Designing a Minibinder Against a DUF3144 Protein

The target is a DUF3144 domain-containing protein from Kistimonas scapharcae: MKPLTDEEFFAIVNHLLAITYRYADTSEIALSTLGKAILTAAAHFNAHMVASNDEPSCTEQDEAIASLTEQYHQVLRARLDFYESHPPGEQRQP

The starting binder is a 65-residue helical minibinder: NPQSPKERRESIRKELIIVYKEEIKNVKAIAARNGDDSEEIKAELRSLEKELAIAQRRLKELEAQ

The predicted pose of the binder on its target:
Amino acid sequence: MKPLTDEEFFAIVNHLLAITYRYADTSEIALSTLGKAILTAAAHFNAHMVASNDEPSCTEQDEAIASLTEQYHQVLRARLDFYESHPPGEQRQP
Amino acid sequence: NPQSPKERRESIRKELIIVYKEEIKNVKAIAARNGDDSEEIKAELRSLEKELAIAQRRLKELEAQ
Repeated sequence: MKPLTDEEFFAIVNHLLAITYRYADTSEIALSTLGKAILTAAAHFNAHMVASNDEPSCTEQDEAIASLTEQYHQVLRARLDFYESHPPGEQRQP
Repeated sequence: NPQSPKERRESIRKELIIVYKEEIKNVKAIAARNGDDSEEIKAELRSLEKELAIAQRRLKELEAQ
């Protein structure tokens, strides 16, 4: 199975972000509630992925949780650092 | 001081515009890498550019209020 290129990966990421921001733009939903919904959806999808692969043991589940949590933490930290330099709404790449 | 509701909406609309621009860039890069000039790719780009134009119009309308 061929891994995605960066362009293919970020096309998926940007498609999902567009859906999220359209919700934010067209509704009265608080941003914190929308953030919780996206986090919940990601957890459901990743749990399905883990449960589908080789019937994981309790230890394997704990390791998957730790790994996914750390990945999320790193991505969130990196994006917060990015927005410190590039406030939301500014063009990010020339 | 916290953002006003209008300022928050403006920020959201600006971010949506950026995200559409990035998606268009990604799709164009994928198409160029694959040598894909199909009608499917052209239709996808037209749809994204339409959504971008709508988002840009909505931002201008909000800024005019």

The site follows a helical stretch of the target from Glu7 to Asp25, with Leu31, Tyr83 and the loops around Glu28 and Gly89 alongside. The binder lays its first helix along this surface, and its second helix contributes at the edge. All structures and changes in binding described here are predicted, and none is measured. Each design mutates the running best, initially the starting binder, and is compared with it.

Tyr20→Pro, when placed in the starting binder, unfavorably shifts predicted binding to the target. Tyr20 rests against target Ala18 from the middle of the first helix, and the variant has no reliable bound pose. Proline lacks a backbone amide hydrogen, so it probably distorts this helix. Tyrosine stays.

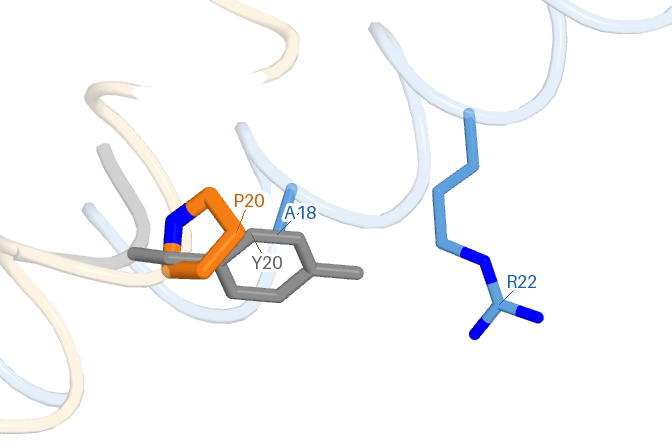
Tyr20→Pro, overlaid on the earlier pose near target Ala18 and Arg22, with the old side chain gray, the new one orange and target residues blue. Here and below, any dashes link polar atoms that lie close in one sampled model; the discussion ignores those that don't recur across predictions.

The predicted consequence of Pro5→Lys/Lys14→His/Glu22→Asn/Asn26→Leu is strengthened binding. Lys5 forms a salt bridge with target Glu28, where proline had no lasting contact. Leu26 gives up asparagine's hydrogen bond to the backbone of target Phe10, but lies against Glu7 as well as Phe10 and Ala11. His14 still meets target Gly89, and Asn22 still only grazes target Asn14. The charge pair and the added nonpolar surface are both plausible contributors. This becomes the running best.

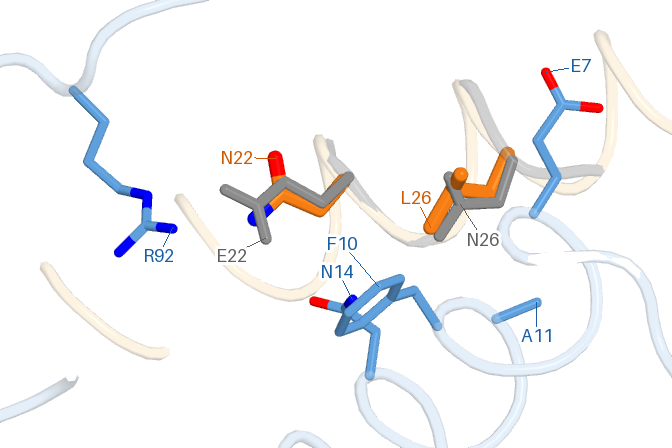
Asn26→Leu and Glu22→Asn with target Glu7, Phe10, Ala11 and Asn14.

The binder with Arg33→Tyr should bind the target about as avidly as the running best. Arginine hydrogen-bonds to target Thr5 and pairs with Glu7, whereas tyrosine simply leans on Glu7. Either the ring compensates or these peripheral polar contacts are worth little. Arg33 is retained.

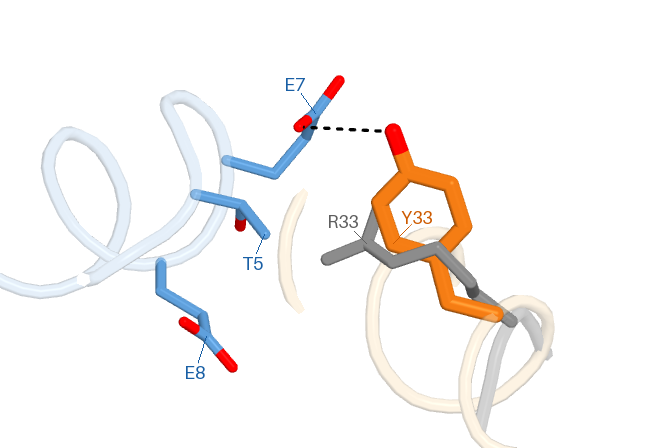
Arg33→Tyr beside target Thr5, Glu7 and Glu8.

The Arg13→Met variant's affinity probably sinks below that of the running best. Arg13 lies against target Asp25 and forms a salt bridge with it. Methionine offers a long side chain without the charge, and the complex can no longer be modelled with confidence. The charge pair seems to matter, and the mutation is dropped.

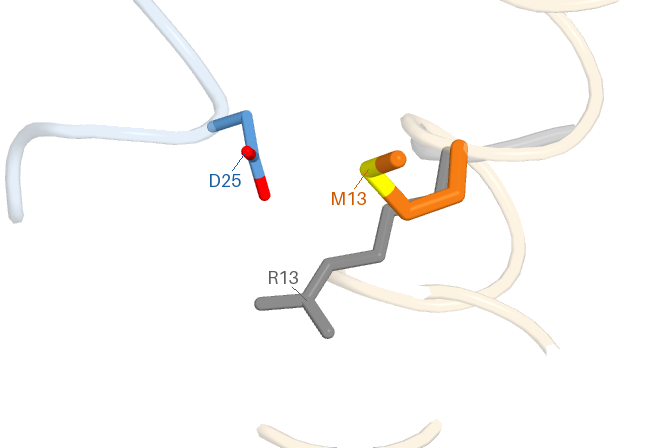
Arg13→Met beside target Asp25.

According to the prediction, Arg13→Gln/Leu26→Met makes the binder worse at holding the target. Glutamine cannot supply the salt bridge to target Asp25, and a more flexible chain replaces the leucine on target Glu7, Phe10 and Ala11. The pose is uncertain, and this pair alone cannot tell us which mutation is responsible. Neither is kept.

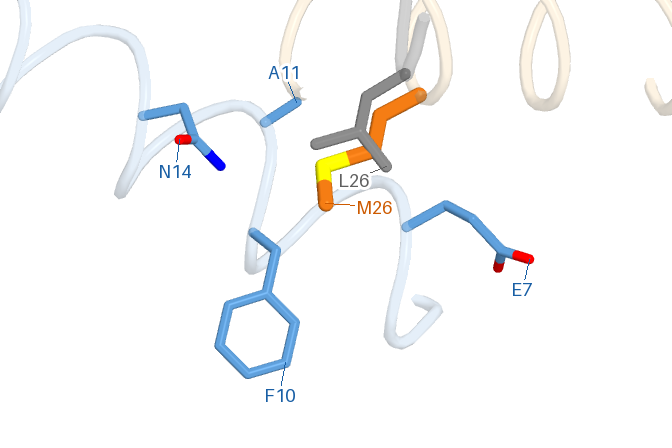
Leu26→Met with target Glu7, Phe10, Ala11 and Asn14.

Arg9→Leu/Leu16→Ala/Lys25→His is predicted to render the binder less potent at binding the target. Arg9 hydrogen-bonds to the backbone of target Ala24, Asp25 and Ser27 and pairs with Glu28. Leu16 covers target Ala18, Tyr21 and Arg22, while Lys25 has no stable partner. No dependable pose emerges. Shrinking the central leucine may leave a gap, although the mutations cannot be separated. All are discarded.

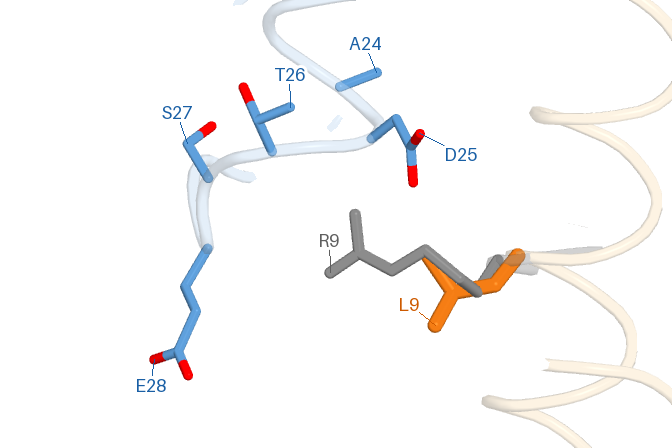
Arg9→Leu near target Ala24, Asp25, Ser27 and Glu28.

Ile12→Met/Glu15→Leu, when placed in the running best, shifts predicted binding very unfavorably. Ile12 fits against target Ala24, Asp25 and Leu31, and Glu15 lies on target Tyr21 while hydrogen-bonding to Tyr83. Leucine cannot make that bond, and methionine may fit less snugly than branched isoleucine. The variant's placement is unresolved, and the running best stands.

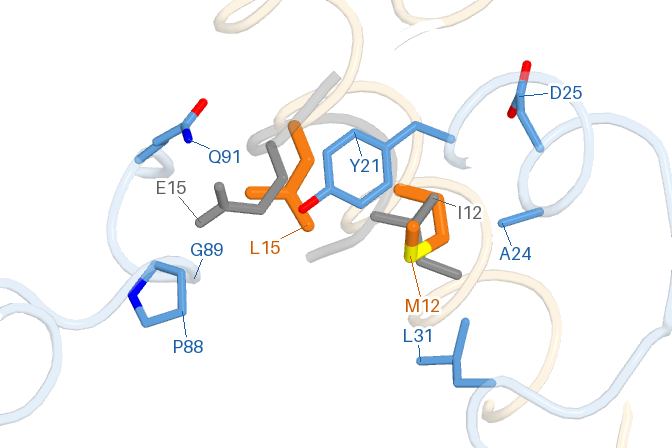
Ile12→Met and Glu15→Leu among target Tyr21, Ala24, Asp25, Leu31 and Pro88.

The expected consequence of Arg13→Gln alone is weakened binding. Glutamine reaches target Asp25, but with a neutral hydrogen bond in place of the salt bridge. Nearby, binder Ile12 trades target Leu31 for Tyr21, Arg9 loses its bond to the Asp25 backbone, and Arg8 gains one to the backbone of target Ile29. Together with the methionine result, this suggests that Asp25 prefers a charged partner. Arg13 remains.

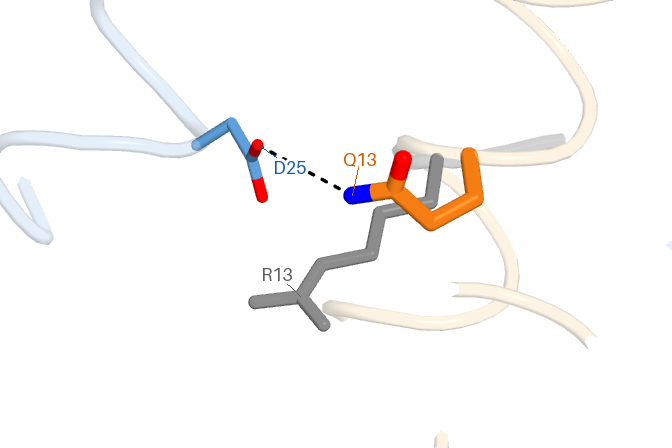
Arg13→Gln beside target Asp25.

The binder with Arg13→Glu/Glu15→Asn/Ala29→Ser/Ile30→Val should bind much less avidly than the running best. It has no trustworthy pose, so we reason from the old contacts. Glu13 would put a negative charge beside target Asp25, and Asn15 may be too short to reach target Tyr83. Valine offers less surface to target Glu7 and Glu8, while Ala29 hardly met the target. Charge repulsion is a likely contributor, and the set is rejected.

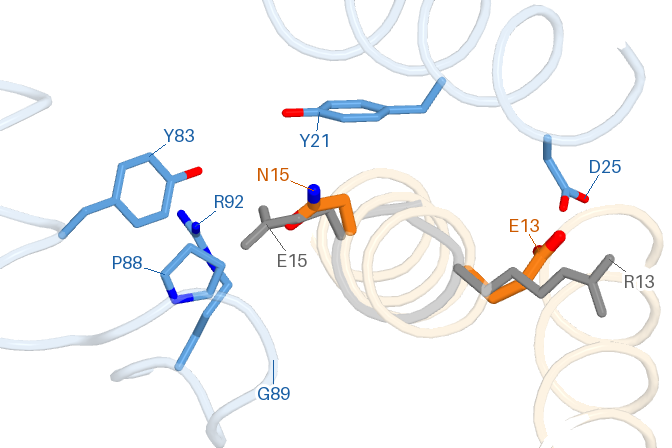
Glu15→Asn and Arg13→Glu, overlaid on the earlier pose near target Tyr21, Asp25 and Tyr83.

The Val19→Ala/Tyr20→Leu/Glu51→Asp variant's affinity probably rises above that of the running best. Ala19 keeps target Leu17 and Ala18 but lets go of Asn14 and Tyr21. Leu20 takes over the contact with Ala18, and Asp51, on the second helix, preserves the salt bridge to target Arg22. Binder Asn22 now hydrogen-bonds to target Asn14, while Arg9 loses target Glu28. Smaller side chains may let the helix settle more comfortably. All three are carried forward.

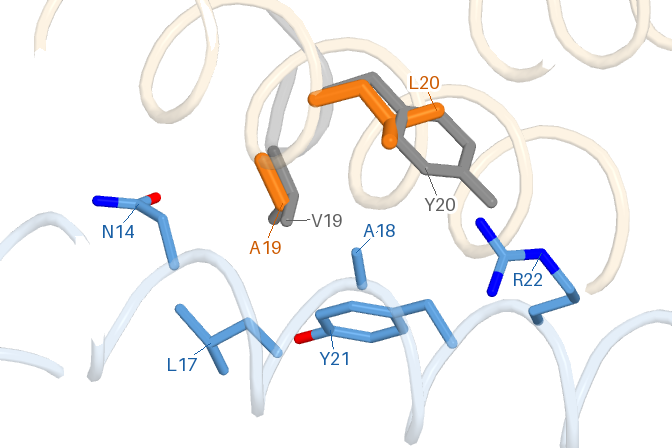
Val19→Ala and Tyr20→Leu with target Asn14, Leu17, Ala18, Tyr21 and Arg22.

According to the prediction, Asn22→Glu/Leu26→Asn makes the binder far worse at holding the target. Both mutations restore starting residues. Glu22 touches target Asn14 without the hydrogen bond. Asn26 keeps leucine's neighbors and regains the bond to the target Phe10 backbone, and binder Arg9 recovers contacts too. Extra hydrogen bonds need not help, perhaps because polar groups must shed water to form them. Asn22 and Leu26 stay.

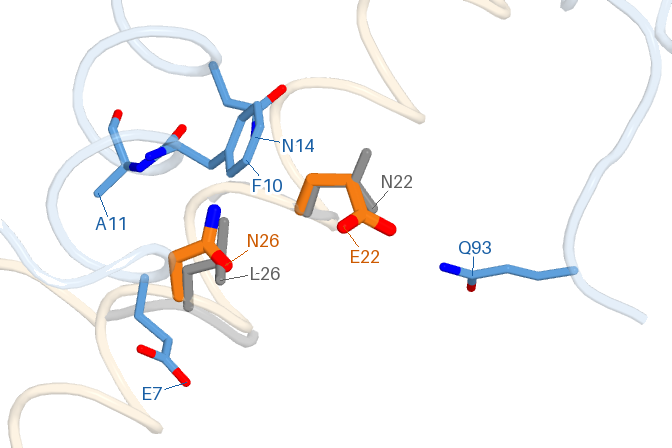
Leu26→Asn and Asn22→Glu with target Glu7, Phe10, Ala11 and Asn14.

Arg13→Lys/Leu20→Val/Ile30→Ala is expected to render the binder much less potent at binding the target. Lysine keeps the positive charge near target Asp25 but lacks arginine's broad guanidinium group. The other mutations trim the side chains covering target Ala18, Glu7 and Glu8. With no credible pose and several changes at once, we cannot conclude that lysine itself is unsuitable. None is adopted.

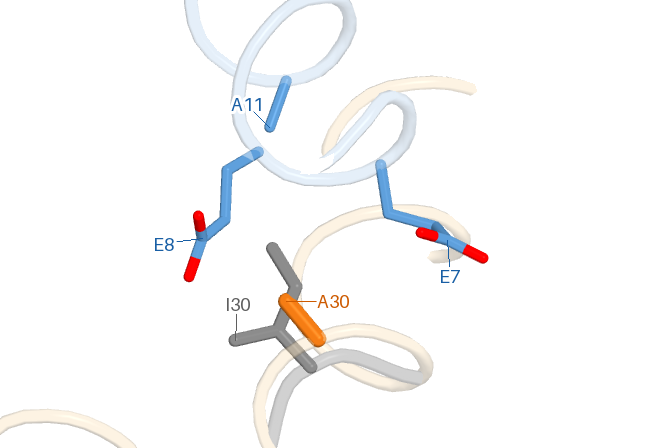
Ile30→Ala near target Glu7, Glu8 and Ala11.

Ser11→Val/Ile41→Met, when placed in the running best, favorably shifts predicted binding. Serine only brushes target Pro88 and Gly89, whereas valine settles against both, and its nonpolar branches should suit a proline ring. Binder Arg9 also gains contacts with target Ala24 and Asp25. Position 41 makes no persistent contact before or after, so valine is the likelier cause, though it is not tested alone. Both join the running best.

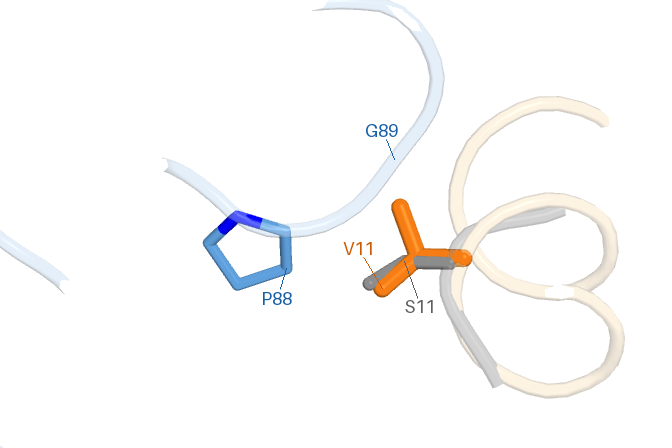
Ser11→Val beside target Pro88 and Gly89.

The computed consequence of Arg8→Lys/Leu26→Asn is weakened binding. Position 8 loses only a faint touch on target Leu31. Asn26 again bonds to the target Phe10 backbone, but loses Glu7. Elsewhere, binder Glu15 gains a bond to the target Gly89 backbone, and Asn22 loses its bond to target Asn14. The result again suggests that leucine suits the patch at Phe10 and Ala11 better than asparagine does. The pair is dropped.

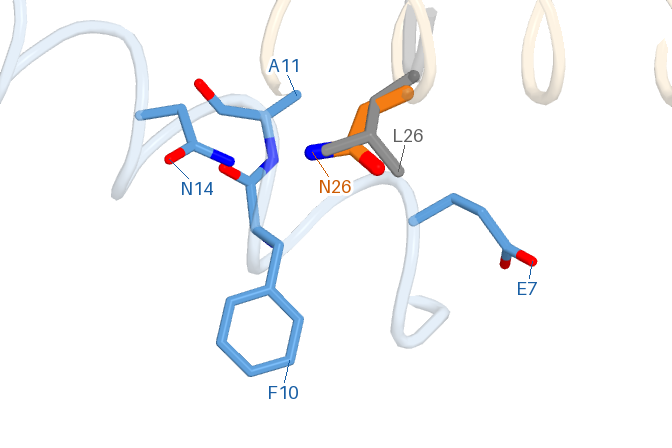
Leu26→Asn with target Glu7, Phe10, Ala11 and Asn14.

The binder with Glu44→Lys/Lys50→Glu should bind more avidly than the running best. Both positions lie on the second helix, and neither has a lasting target contact before or after. The contacts do not explain the gain, though redistributing charge might stabilize the binder. Both mutations are kept.

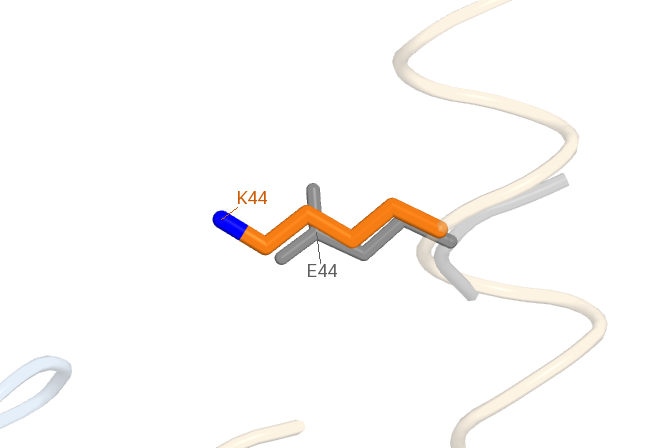
Glu44→Lys, with no target residue close enough to show.

The His14→Lys/Asn22→Asp/Leu26→His/Arg33→Lys variant's affinity probably sinks far below that of the running best. Binder position 14 moves from target Gln91 to Gly89. Asp22 loses the hydrogen bond to target Asn14, and Lys33 loses the salt bridge to target Glu7. His26 bonds to Glu7 but places a polar ring on Phe10 and Ala11. Since tyrosine was tolerated at 33, positions 22 and 26 are the stronger suspects. The running best is unchanged.

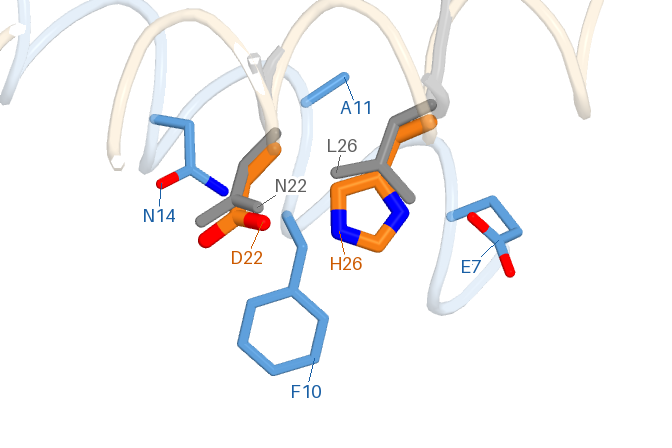
Leu26→His and Asn22→Asp with target Glu7, Phe10, Ala11 and Asn14.

According to the prediction, Glu10→Asp/Glu15→Lys/Leu26→Ile makes the binder much worse at holding the target. Position 10 has no regular partner in either form, and Ile26 touches the same residues as leucine. Lys15 contacts target Tyr21 and hydrogen-bonds to Tyr83, but brings a positive charge close to target Arg79. Repulsion there is the most evident explanation, though isoleucine's shape could also matter. The set is discarded.

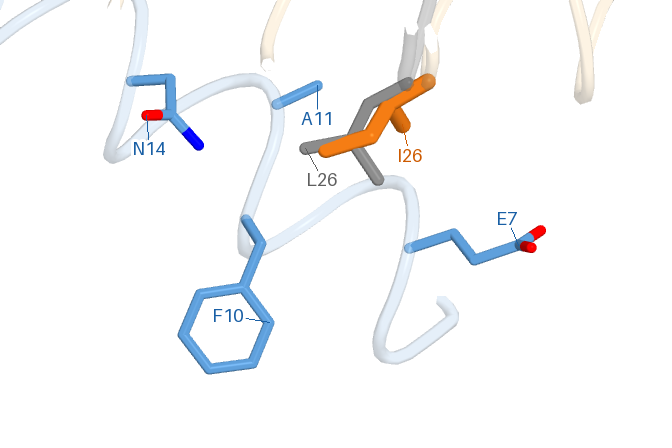
Leu26→Ile with target Glu7, Phe10, Ala11 and Asn14.

Arg9→Asn is predicted to render the binder more potent at binding the target. Arginine's salt bridge to target Glu28 disappears, and asparagine finds no stable contact, while binder Arg8 gains a hydrogen bond to the backbone of target Ile29. Removing a bulky, like-charged neighbor may free Arg8 to reach the loop. The mutation is kept.

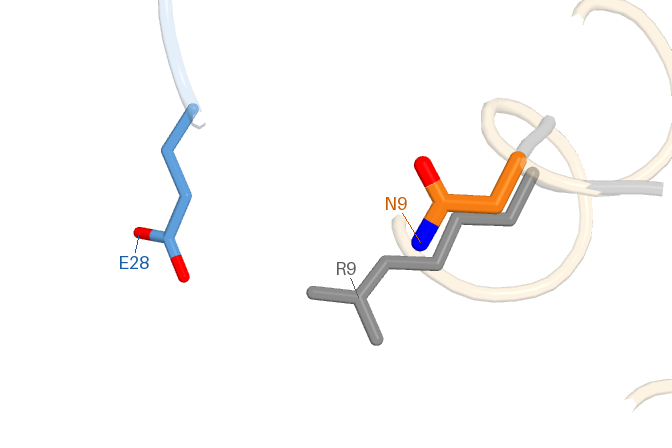
Arg9→Asn near target Glu28.

This design is the overall best, with a confidently modelled interface and far better predicted binding than the starting binder: NPQSKKERNEVIRHELIIALKNEIKLVKAIAARNGDDSEEMKAKLRSLEEDLAIAQRRLKELEAQ

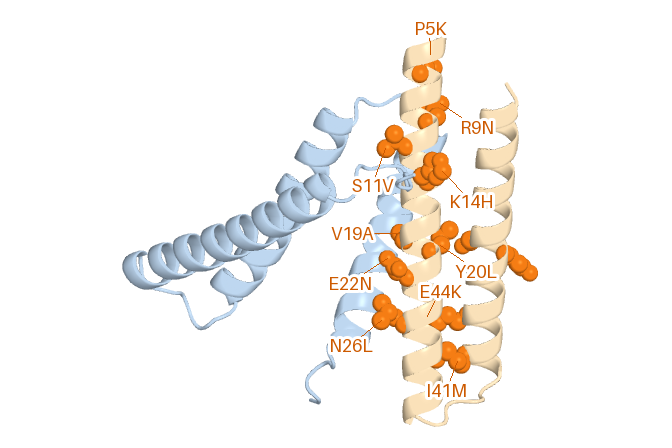
The final complex, with the target pale blue, the binder pale orange and side chains that differ from the start as orange spheres.

The predictions favor a helix with nonpolar side chains along its contact face and well-matched polar groups beside them. Binder Ile12 and Leu16 cover the region around target Tyr21, Ala19 and Leu20 meet Ala18, and Val11 rests on Pro88. Farther along, Leu26 covers target Phe10 and Ala11, and Ile30 lies on Glu7 and Glu8. These preferences rest mostly on grouped mutations, so they are less certain individually.

The clearest polar preference is for arginine at binder position 13, facing target Asp25, which Arg58 also engages. The predictions further favor Glu15 bonding to target Tyr83 and the Gly89 backbone, and Asn22 bonding to target Asn14. Binder Glu23 with target His15, Asp51 with Arg22 and Lys5 with Glu28 add polar support. Position 33 tolerates tyrosine, and position 9 does better with asparagine than with arginine, so not every salt bridge is worth preserving.

The predictions advise against proline in the middle of the binding helix, a neutral or acidic residue at 13, a positive charge at 15 near target Arg79, and a polar replacement for Leu26.